The target is a nucleotidyltransferase domain-containing protein from Bacillota.

Target sequence: MYLDMCKLITKRIKNRNIHIADIKEDYIDNIISSADLCDQINRIILFGSAAEDRCTEQSDIDIAVFGSQTKSRMYASKGYKAFIQAVVSYGGAQDYDILYFDDRKTYSGGIMSDIQKGEVLYSRG

Starting minibinder sequence: MAKSIRDEFDDILDENDDEEALQQLRKLRRRLKAEGEQSEAFQEFEDLFAAFRRHMKITRLRLRRRRRQ

Computed backbone of the complex, before any changes:
Amino acid sequence: MYLDMCKLITKRIKNRNIHIADIKEDYIDNIISSADLCDQINRIILFGSAAEDRCTEQSDIDIAVFGSQTKSRMYASKGYKAFIQAVVSYGGAQDYDILYFDDRKTYSGGIMSDIQKGEVLYSRG
Amino acid sequence: MAKSIRDEFDDILDENDDEEALQQLRKLRRRLKAEGEQSEAFQEFEDLFAAFRRHMKITRLRLRRRRRQ
Repeated sequence: MYLDMCKLITKRIKNRNIHIADIKEDYIDNIISSADLCDQINRIILFGSAAEDRCTEQSDIDIAVFGSQTKSRMYASKGYKAFIQAVVSYGGAQDYDILYFDDRKTYSGGIMSDIQKGEVLYSRG
Repeated sequence: MAKSIRDEFDDILDENDDEEALQQLRKLRRRLKAEGEQSEAFQEFEDLFAAFRRHMKITRLRLRRRRRQ
């Protein structure tokens, strides 16, 4: 009965348009609103299927979080824990793949190529 | 000069995927435990490791191997 195909929709964030899977919009809105729980988050980038026309209800939401702390400090911080909990607890059964990067370091490899093609959901300042 | 435990921990996280990082951190833990369970280094490591494991549990991380293909 249910059509299993997602549609890409245009969502306006500040001054730019991004393209996201319609079936993931509410979860993505929650990610954006939750970002302020952690003062050390600088940017959040959506990549993978939720930024493409191949997303299904079963698809993970892939995000890359760039912040001003090393991984060990960020993983221990109360703000980042609050952010992660707010994201992963929203809506029940939605699965996420959340990657964190220290914005002061340079990373390379195939995953960084995928992230660079993604949609910026959140940018501090 | 000597690298701090936090720096060594972060190097492991930055240089490895999650599965390999966990393996490397378990090796580091065994070494530090053998050097002294009451040492400040082991205590600091335990705090860092607990935070990392909580993060992995909360995020429902999947093992990623695609970067090695």

All structures and binding outcomes here are computational predictions, not experimental measurements.

## Variant 1: H55N/R67M

The takeaway for H55N/R67M is that predicted binding deteriorates. On binder helix 3, asparagine still rests against target Y75, but the pose shifts and binder D14 stops packing against target Y107. Binder position 67, on helix 4, has no lasting contact in either form, so the lost histidine ring is the likelier cause. The starting design remains the parent, the best design so far.

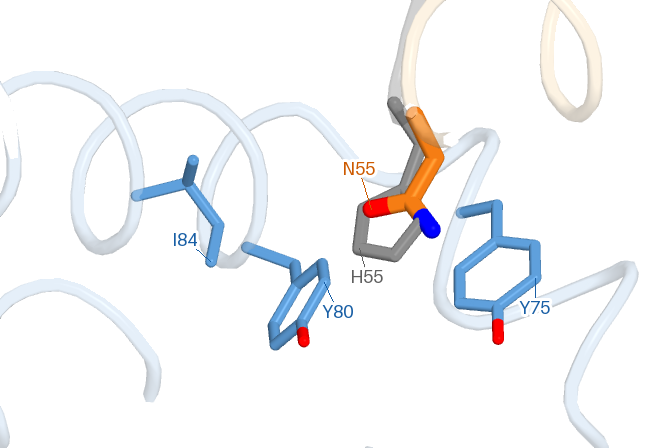
H55N beside target Y75, Y80 and I84, with the old side chain in gray, the new one in orange and target residues in blue. Only one of the repeated predictions is pictured each time, with dashes for its possible hydrogen bonds; some don't hold up in repeat predictions, and the text doesn't count them.

## Variant 2: R6A/D14L

The predicted effect of R6A/D14L on target engagement is a large reduction. Both substitutions strip polar groups from binder helix 1. Alanine gives up the hydrogen bond to target S72, while leucine loses the salt bridges to target K71 and K105 and the hydrogen bond to Y107. The binder shifts, and either substitution could be responsible.

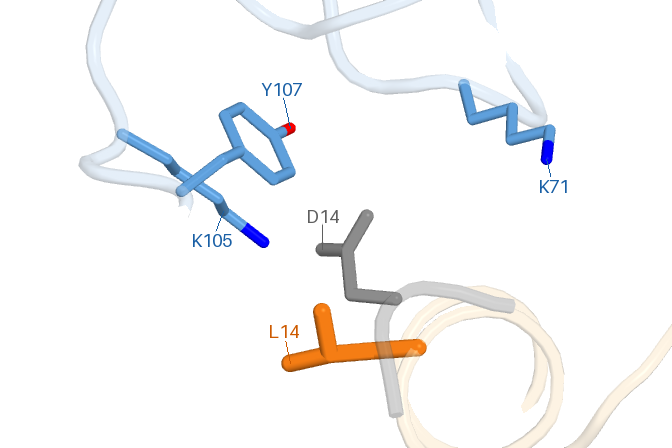
D14L with target K71, K105 and Y107.

## Variant 3: R62Y/R64H

The R62Y/R64H variant, set against the parent, is predicted to be an equivalent binder. On binder helix 4, position 62 trades a glancing contact with target D95 for packing against V88, while position 64 stays unengaged. The added hydrophobic contact brings no evident benefit, and the parent is kept.

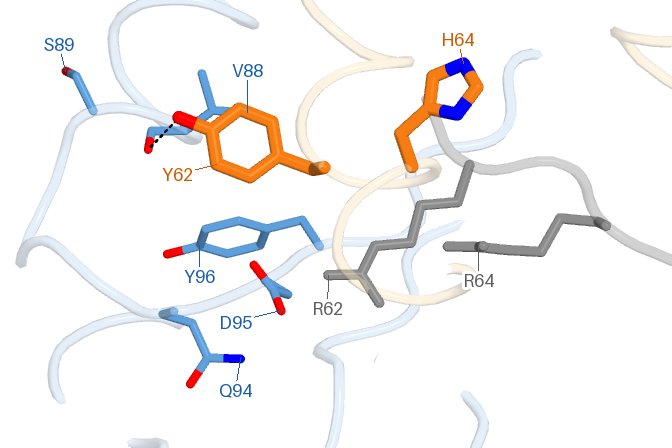
R62Y/R64H near target V88, D95 and Y96, with the old binder overlaid on the new pose.

## Variant 4: H55K/R60Y

For H55K/R60Y, predicted binding deteriorates sharply. In the parent, H55 lies against target Y75, and the binder's loop residue R60 has no stable partner. The variant cannot be placed reliably, so its contacts are unknown. A flexible, charged lysine may be a poor replacement for a ring beside target Y75.

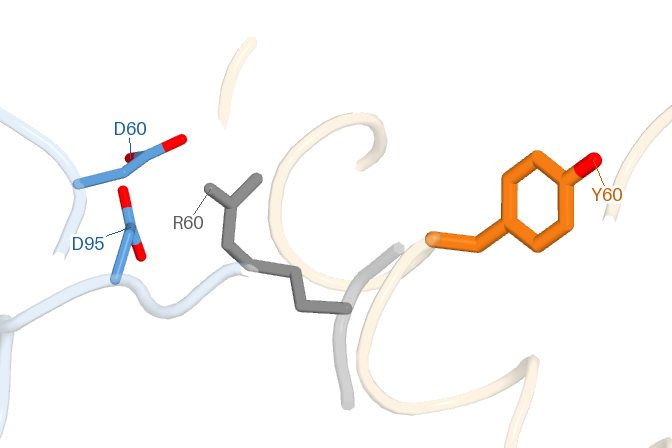
R60Y near target D60 and D95, with the variant overlaid on the earlier design's pose.

## Variant 5: D14N/L61M

With D14N/L61M, modelled target engagement is reduced relative to the parent. Asparagine keeps the size of binder D14 without its charge and only grazes target K71, losing the salt bridges and the hydrogen bond to target Y107. Binder position 61 remains unengaged on helix 4, which suggests that the negative charge facing the target lysines matters.

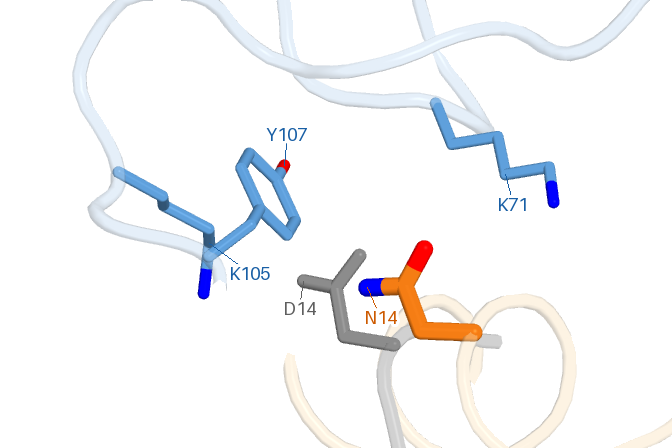
D14N with target K71, K105 and Y107.

## Variant 6: R6D/R67V

The R6D/R67V variant is predicted to be a far weaker binder than the parent. Binder D6 keeps the hydrogen bond to target S72 and turns a like-charge pairing with R73 into a salt bridge, while position 67 stays free. However, binder D14 loses its packing against target K71 and its hydrogen bond to Y107. The local charge match may come at the expense of the fit farther along helix 1.

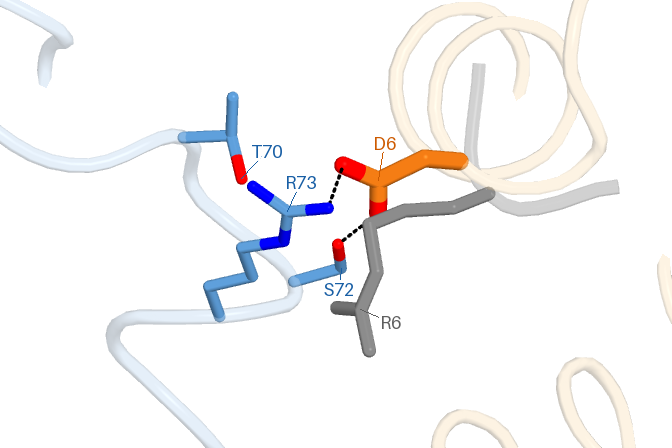
R6D beside target T70, S72 and R73.

## Variant 7: H55Q/R60N

The result for H55Q/R60N is that computed binding deteriorates. Glutamine maintains contact with target Y75, and the binder's loop position 60 forms no persistent contact before or after. The pose moves, as it does with asparagine at position 55, suggesting that an amide seats helix 3 less well than histidine.

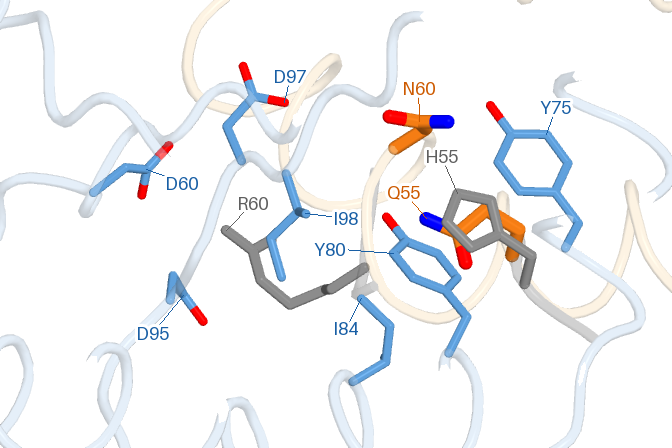
H55Q/R60N with target Y75, Y80, I84, D95 and D97.

## Variant 8: R6L/H55D

The expected effect of R6L/H55D is a steep drop in target engagement. Leucine cannot supply the side-chain hydrogen bond from binder R6 to target S72, and aspartate replaces the ring that meets target Y75 with a short, charged group. No dependable pose emerges, so these explanations rest on the parent's contacts alone.

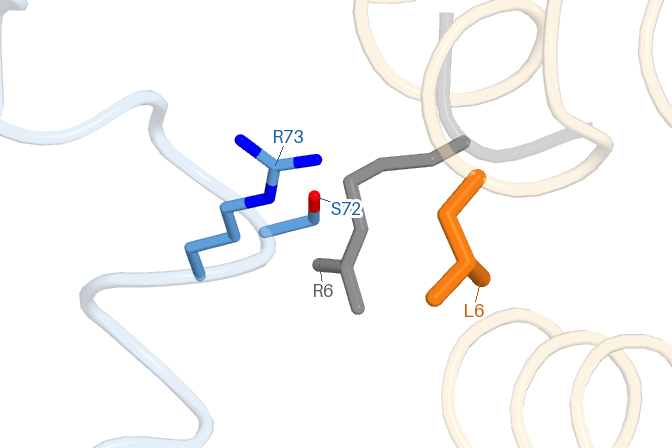
R6L with target S72 and R73.

## Variant 9: D10E/R67K

Set against the parent, D10E/R67K is a much weaker binder in the prediction. Binder E10 retains the hydrogen bonds to target T70 and S72 and also reaches the K71 backbone, while position 67 remains unengaged. One helical turn away, binder D14 loses its salt bridge to target K71 and its hydrogen bond to Y107. The extra methylene may disturb the spacing that lets both acids engage together.

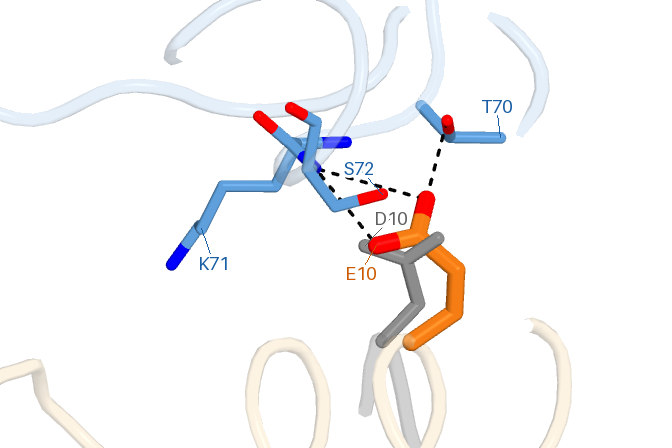
D10E beside target T70, K71 and S72.

## Variant 10: H55F/R64Q

The takeaway for H55F/R64Q is that predicted binding deteriorates greatly. Phenylalanine extends the packing from target Y75 to Y80, and binder position 64 still has no lasting partner. Meanwhile, binder L13 loses its packing against target Y75, and binder D14 loses its hold on target K71. The larger, nonpolar ring may gain local contact at the cost of helix 1.

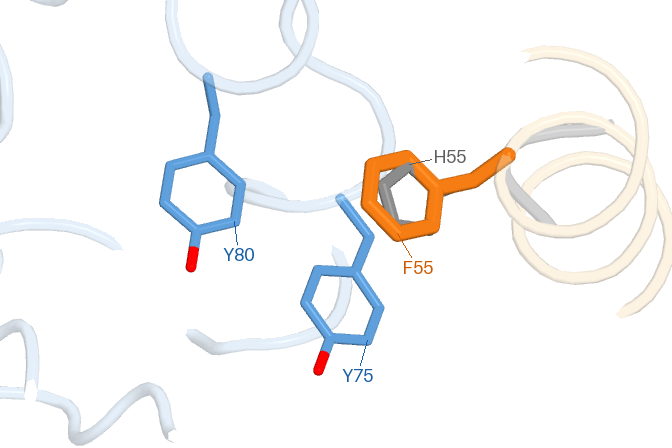
H55F with target Y75 and Y80, the old binder superimposed on the new pose.

## Variant 11: D18Q/A51D

With D18Q/A51D, predicted target engagement is improved relative to the parent. On binder helix 3, A51 packs only against target A76, whereas aspartate also meets Y75 and forms a salt bridge with K81. Binder T59 gains packing against target I98. Position 18, on binder helix 2, has no stable contact either way, so the new charge pair is a plausible, though not isolated, cause. This variant becomes the parent.

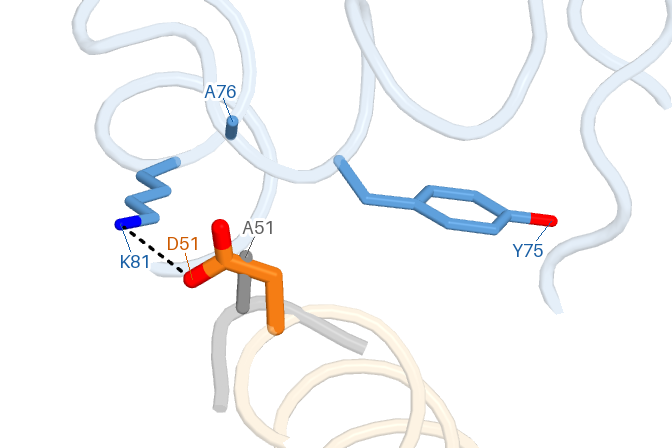
A51D with target Y75, A76 and K81.

## Variant 12: R54W/R60N

The R54W/R60N variant, set against the new parent, is predicted to be a stronger binder. Tryptophan removes a positive charge near target K81 and lays a broad ring against K81 and I84. Binder R60, which in this parent forms a salt bridge with target D95, becomes an asparagine that merely brushes target D97. Better packing and less repulsion probably outweigh that loss, and both substitutions are carried forward.

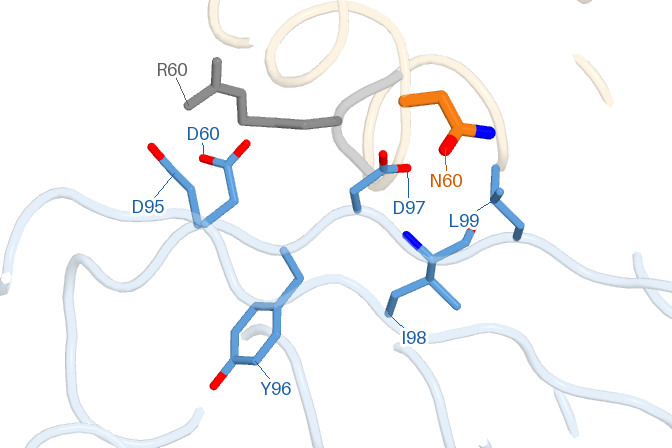
R60N near target D60, D95, Y96 and D97.

## Variant 13: F9W/L13S

For F9W/L13S, modelled binding deteriorates severely. Binder L13 packs against target K71 and Y75 and hydrogen-bonds to K71 through its backbone, but the small, polar serine hardly reaches K71. Tryptophan at binder position 9 only skims target S72, as phenylalanine does in this parent. The pose shifts and binder D14 loses its salt bridge to target K71, consistent with leucine helping to seat helix 1.

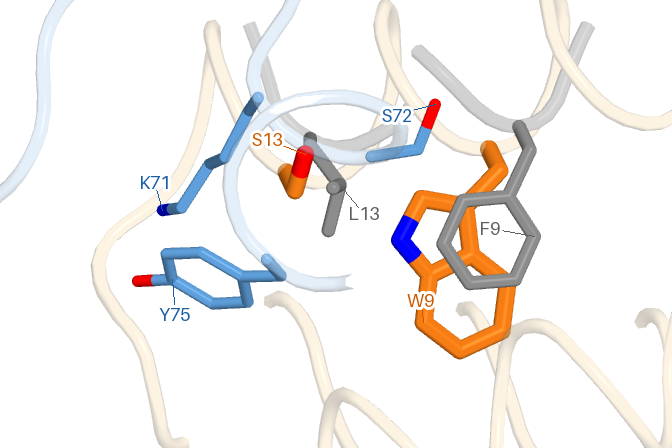
F9W/L13S with target K71, S72 and Y75.

## Variant 14: R6T/D14W

The computed effect of R6T/D14W on target engagement is a large reduction. Threonine loses the hydrogen bond to target S72. Tryptophan lies against target K105 and Y107, but the salt bridges and hydrogen bond of binder D14 disappear, and the pose changes. Bulk appears to be a poor substitute for polar pairing here.

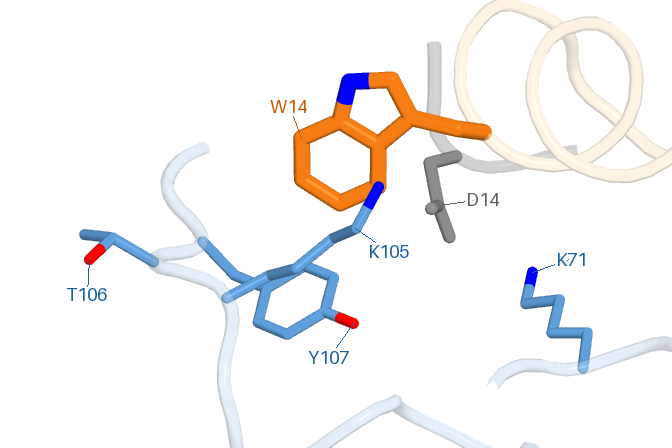
D14W with target K71, K105 and Y107.

## Variant 15: L48M/L61P

The L48M/L61P variant is expected to be a stronger binder than the parent. On binder helix 3, methionine packs against target S72, which leucine scarcely reaches. At the start of helix 4, proline brings a previously unengaged position against target D60, Y96 and D97.

The pose shifts, binder W54 gains contact with target Y80, and binder T59 forms a backbone-to-backbone hydrogen bond with target I98. Proline's restricted backbone may help align this segment with the target strand, although its contribution cannot be separated from methionine's. This variant becomes the parent.

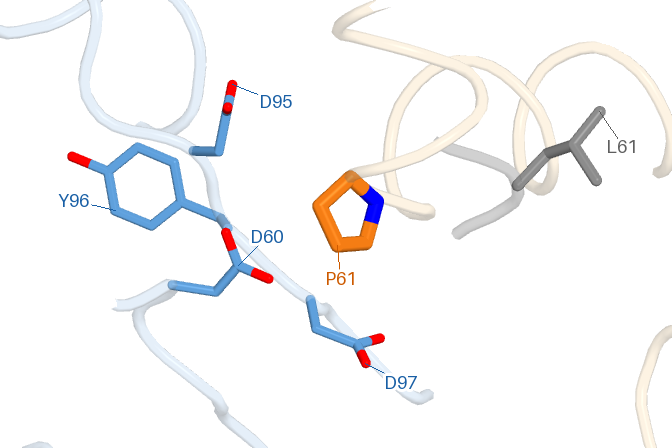
L61P with target D60, Y96 and D97, the old binder overlaid on the new pose.

## Variant 16: I58M/R62K

For I58M/R62K, predicted binding holds steady. On binder helix 3, methionine keeps isoleucine's packing against target I84 but not V88, and binder position 62 has no persistent contact in either form. Position 58 seems to tolerate another hydrophobic shape, and the parent is retained.

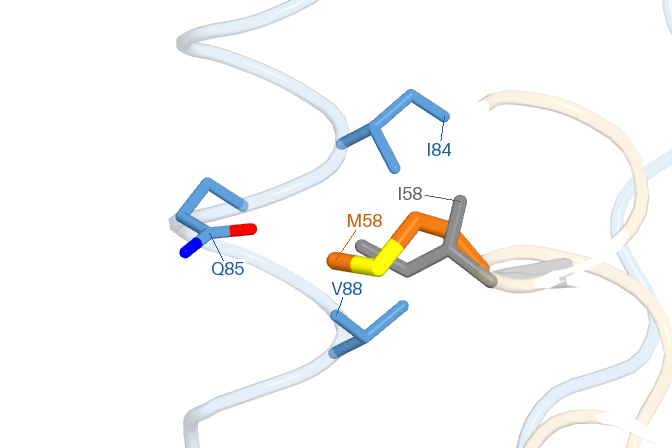
I58M beside target I84, Q85 and V88.

## Variant 17: R6Y/N60L

With R6Y/N60L, predicted target engagement is reduced. Tyrosine loses both the hydrogen bond to target S72 and the packing against R73, while binder position 60 stays in marginal contact with target Y96. Together with the other substitutions at position 6, this suggests that arginine suits the site despite the like charge nearby.

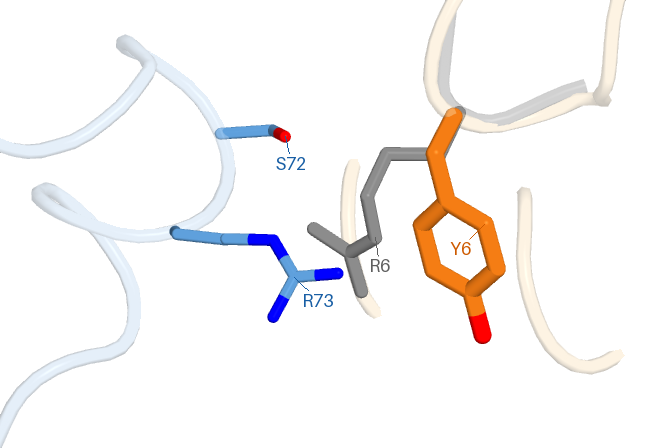
R6Y with target S72 and R73.

## Variant 18: R62K/L63R

The R62K/L63R variant, set against the parent, is modelled as an equivalent binder. Here lysine gives the previously free binder position 62 salt bridges to target D60 and D95, while position 63 stays unengaged. Lost packing may offset the gain, as binder L13 releases target Y75 and binder P61 releases target D60 and Y96. Neither substitution is kept.

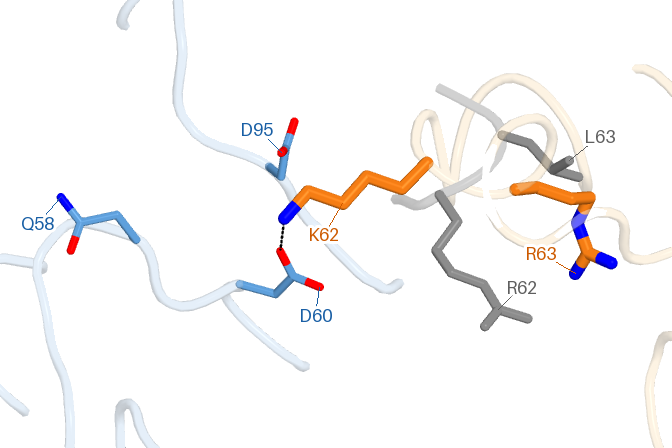
R62K/L63R with target Q58, D60 and D95.

## Variant 19: D7E/L63R

The result for D7E/L63R is that predicted binding holds steady. Neither position 7 on binder helix 1 nor position 63 on helix 4 has a lasting target contact before or after. Binder W54 and P61 lose some packing without evident cost, and the parent is unchanged.

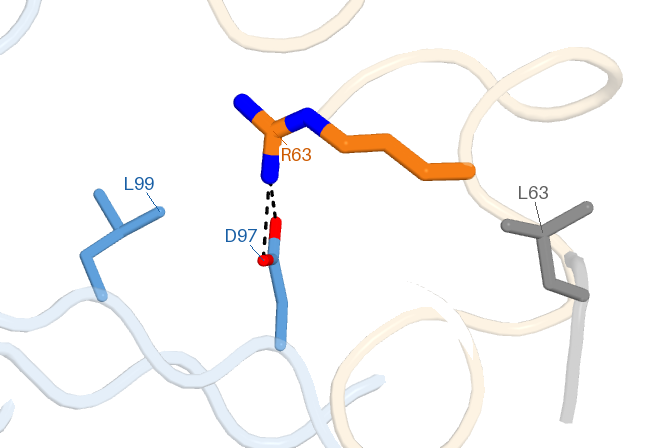
L63R with target D97 and L99, the old binder superimposed on the new pose.

## Final design

The best design is variant 15, which carries D18Q/L48M/A51D/R54W/R60N/L61P. It is predicted to bind far better than the starting design, and its interface is modelled with confidence.

Final sequence: MAKSIRDEFDDILDENDQEEALQQLRKLRRRLKAEGEQSEAFQEFEDMFADFRWHMKITNPRLRRRRRQ

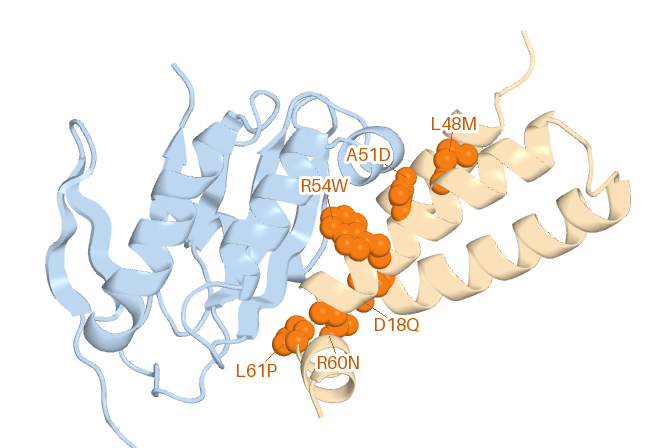
The final complex, with the target in pale blue, the binder in pale orange and side chains that differ from the start as orange spheres.

## What the target favors

On binder helix 1, the predictions favor precisely placed polar groups: R6 at target S72, the short acid D10 at target T70 and S72, and D14 facing target K71, K105 and Y107. Binder L13 supplies hydrophobic packing against target K71 and Y75.

On helix 3, they favor an acid at position 51 for target K81, a large aromatic at 54 against target Y80, K81 and I84, and histidine at 55, which in the final design packs against target Y75 and hydrogen-bonds to Y80. Hydrophobic side chains at binder positions 48, 52 and 58 complete this face. Beyond it, binder T59 and P61 meet the target strand from Y96 to I98, and binder R65 and R68 pair with target D95.

The predictions disfavor replacing binder R6 or H55, lengthening D10, making L13 small and polar, or removing the charge of D14, although each preference is inferred from paired substitutions. Overall, they favor adding contacts along helix 3 and the start of helix 4 while keeping the helix 1 network intact.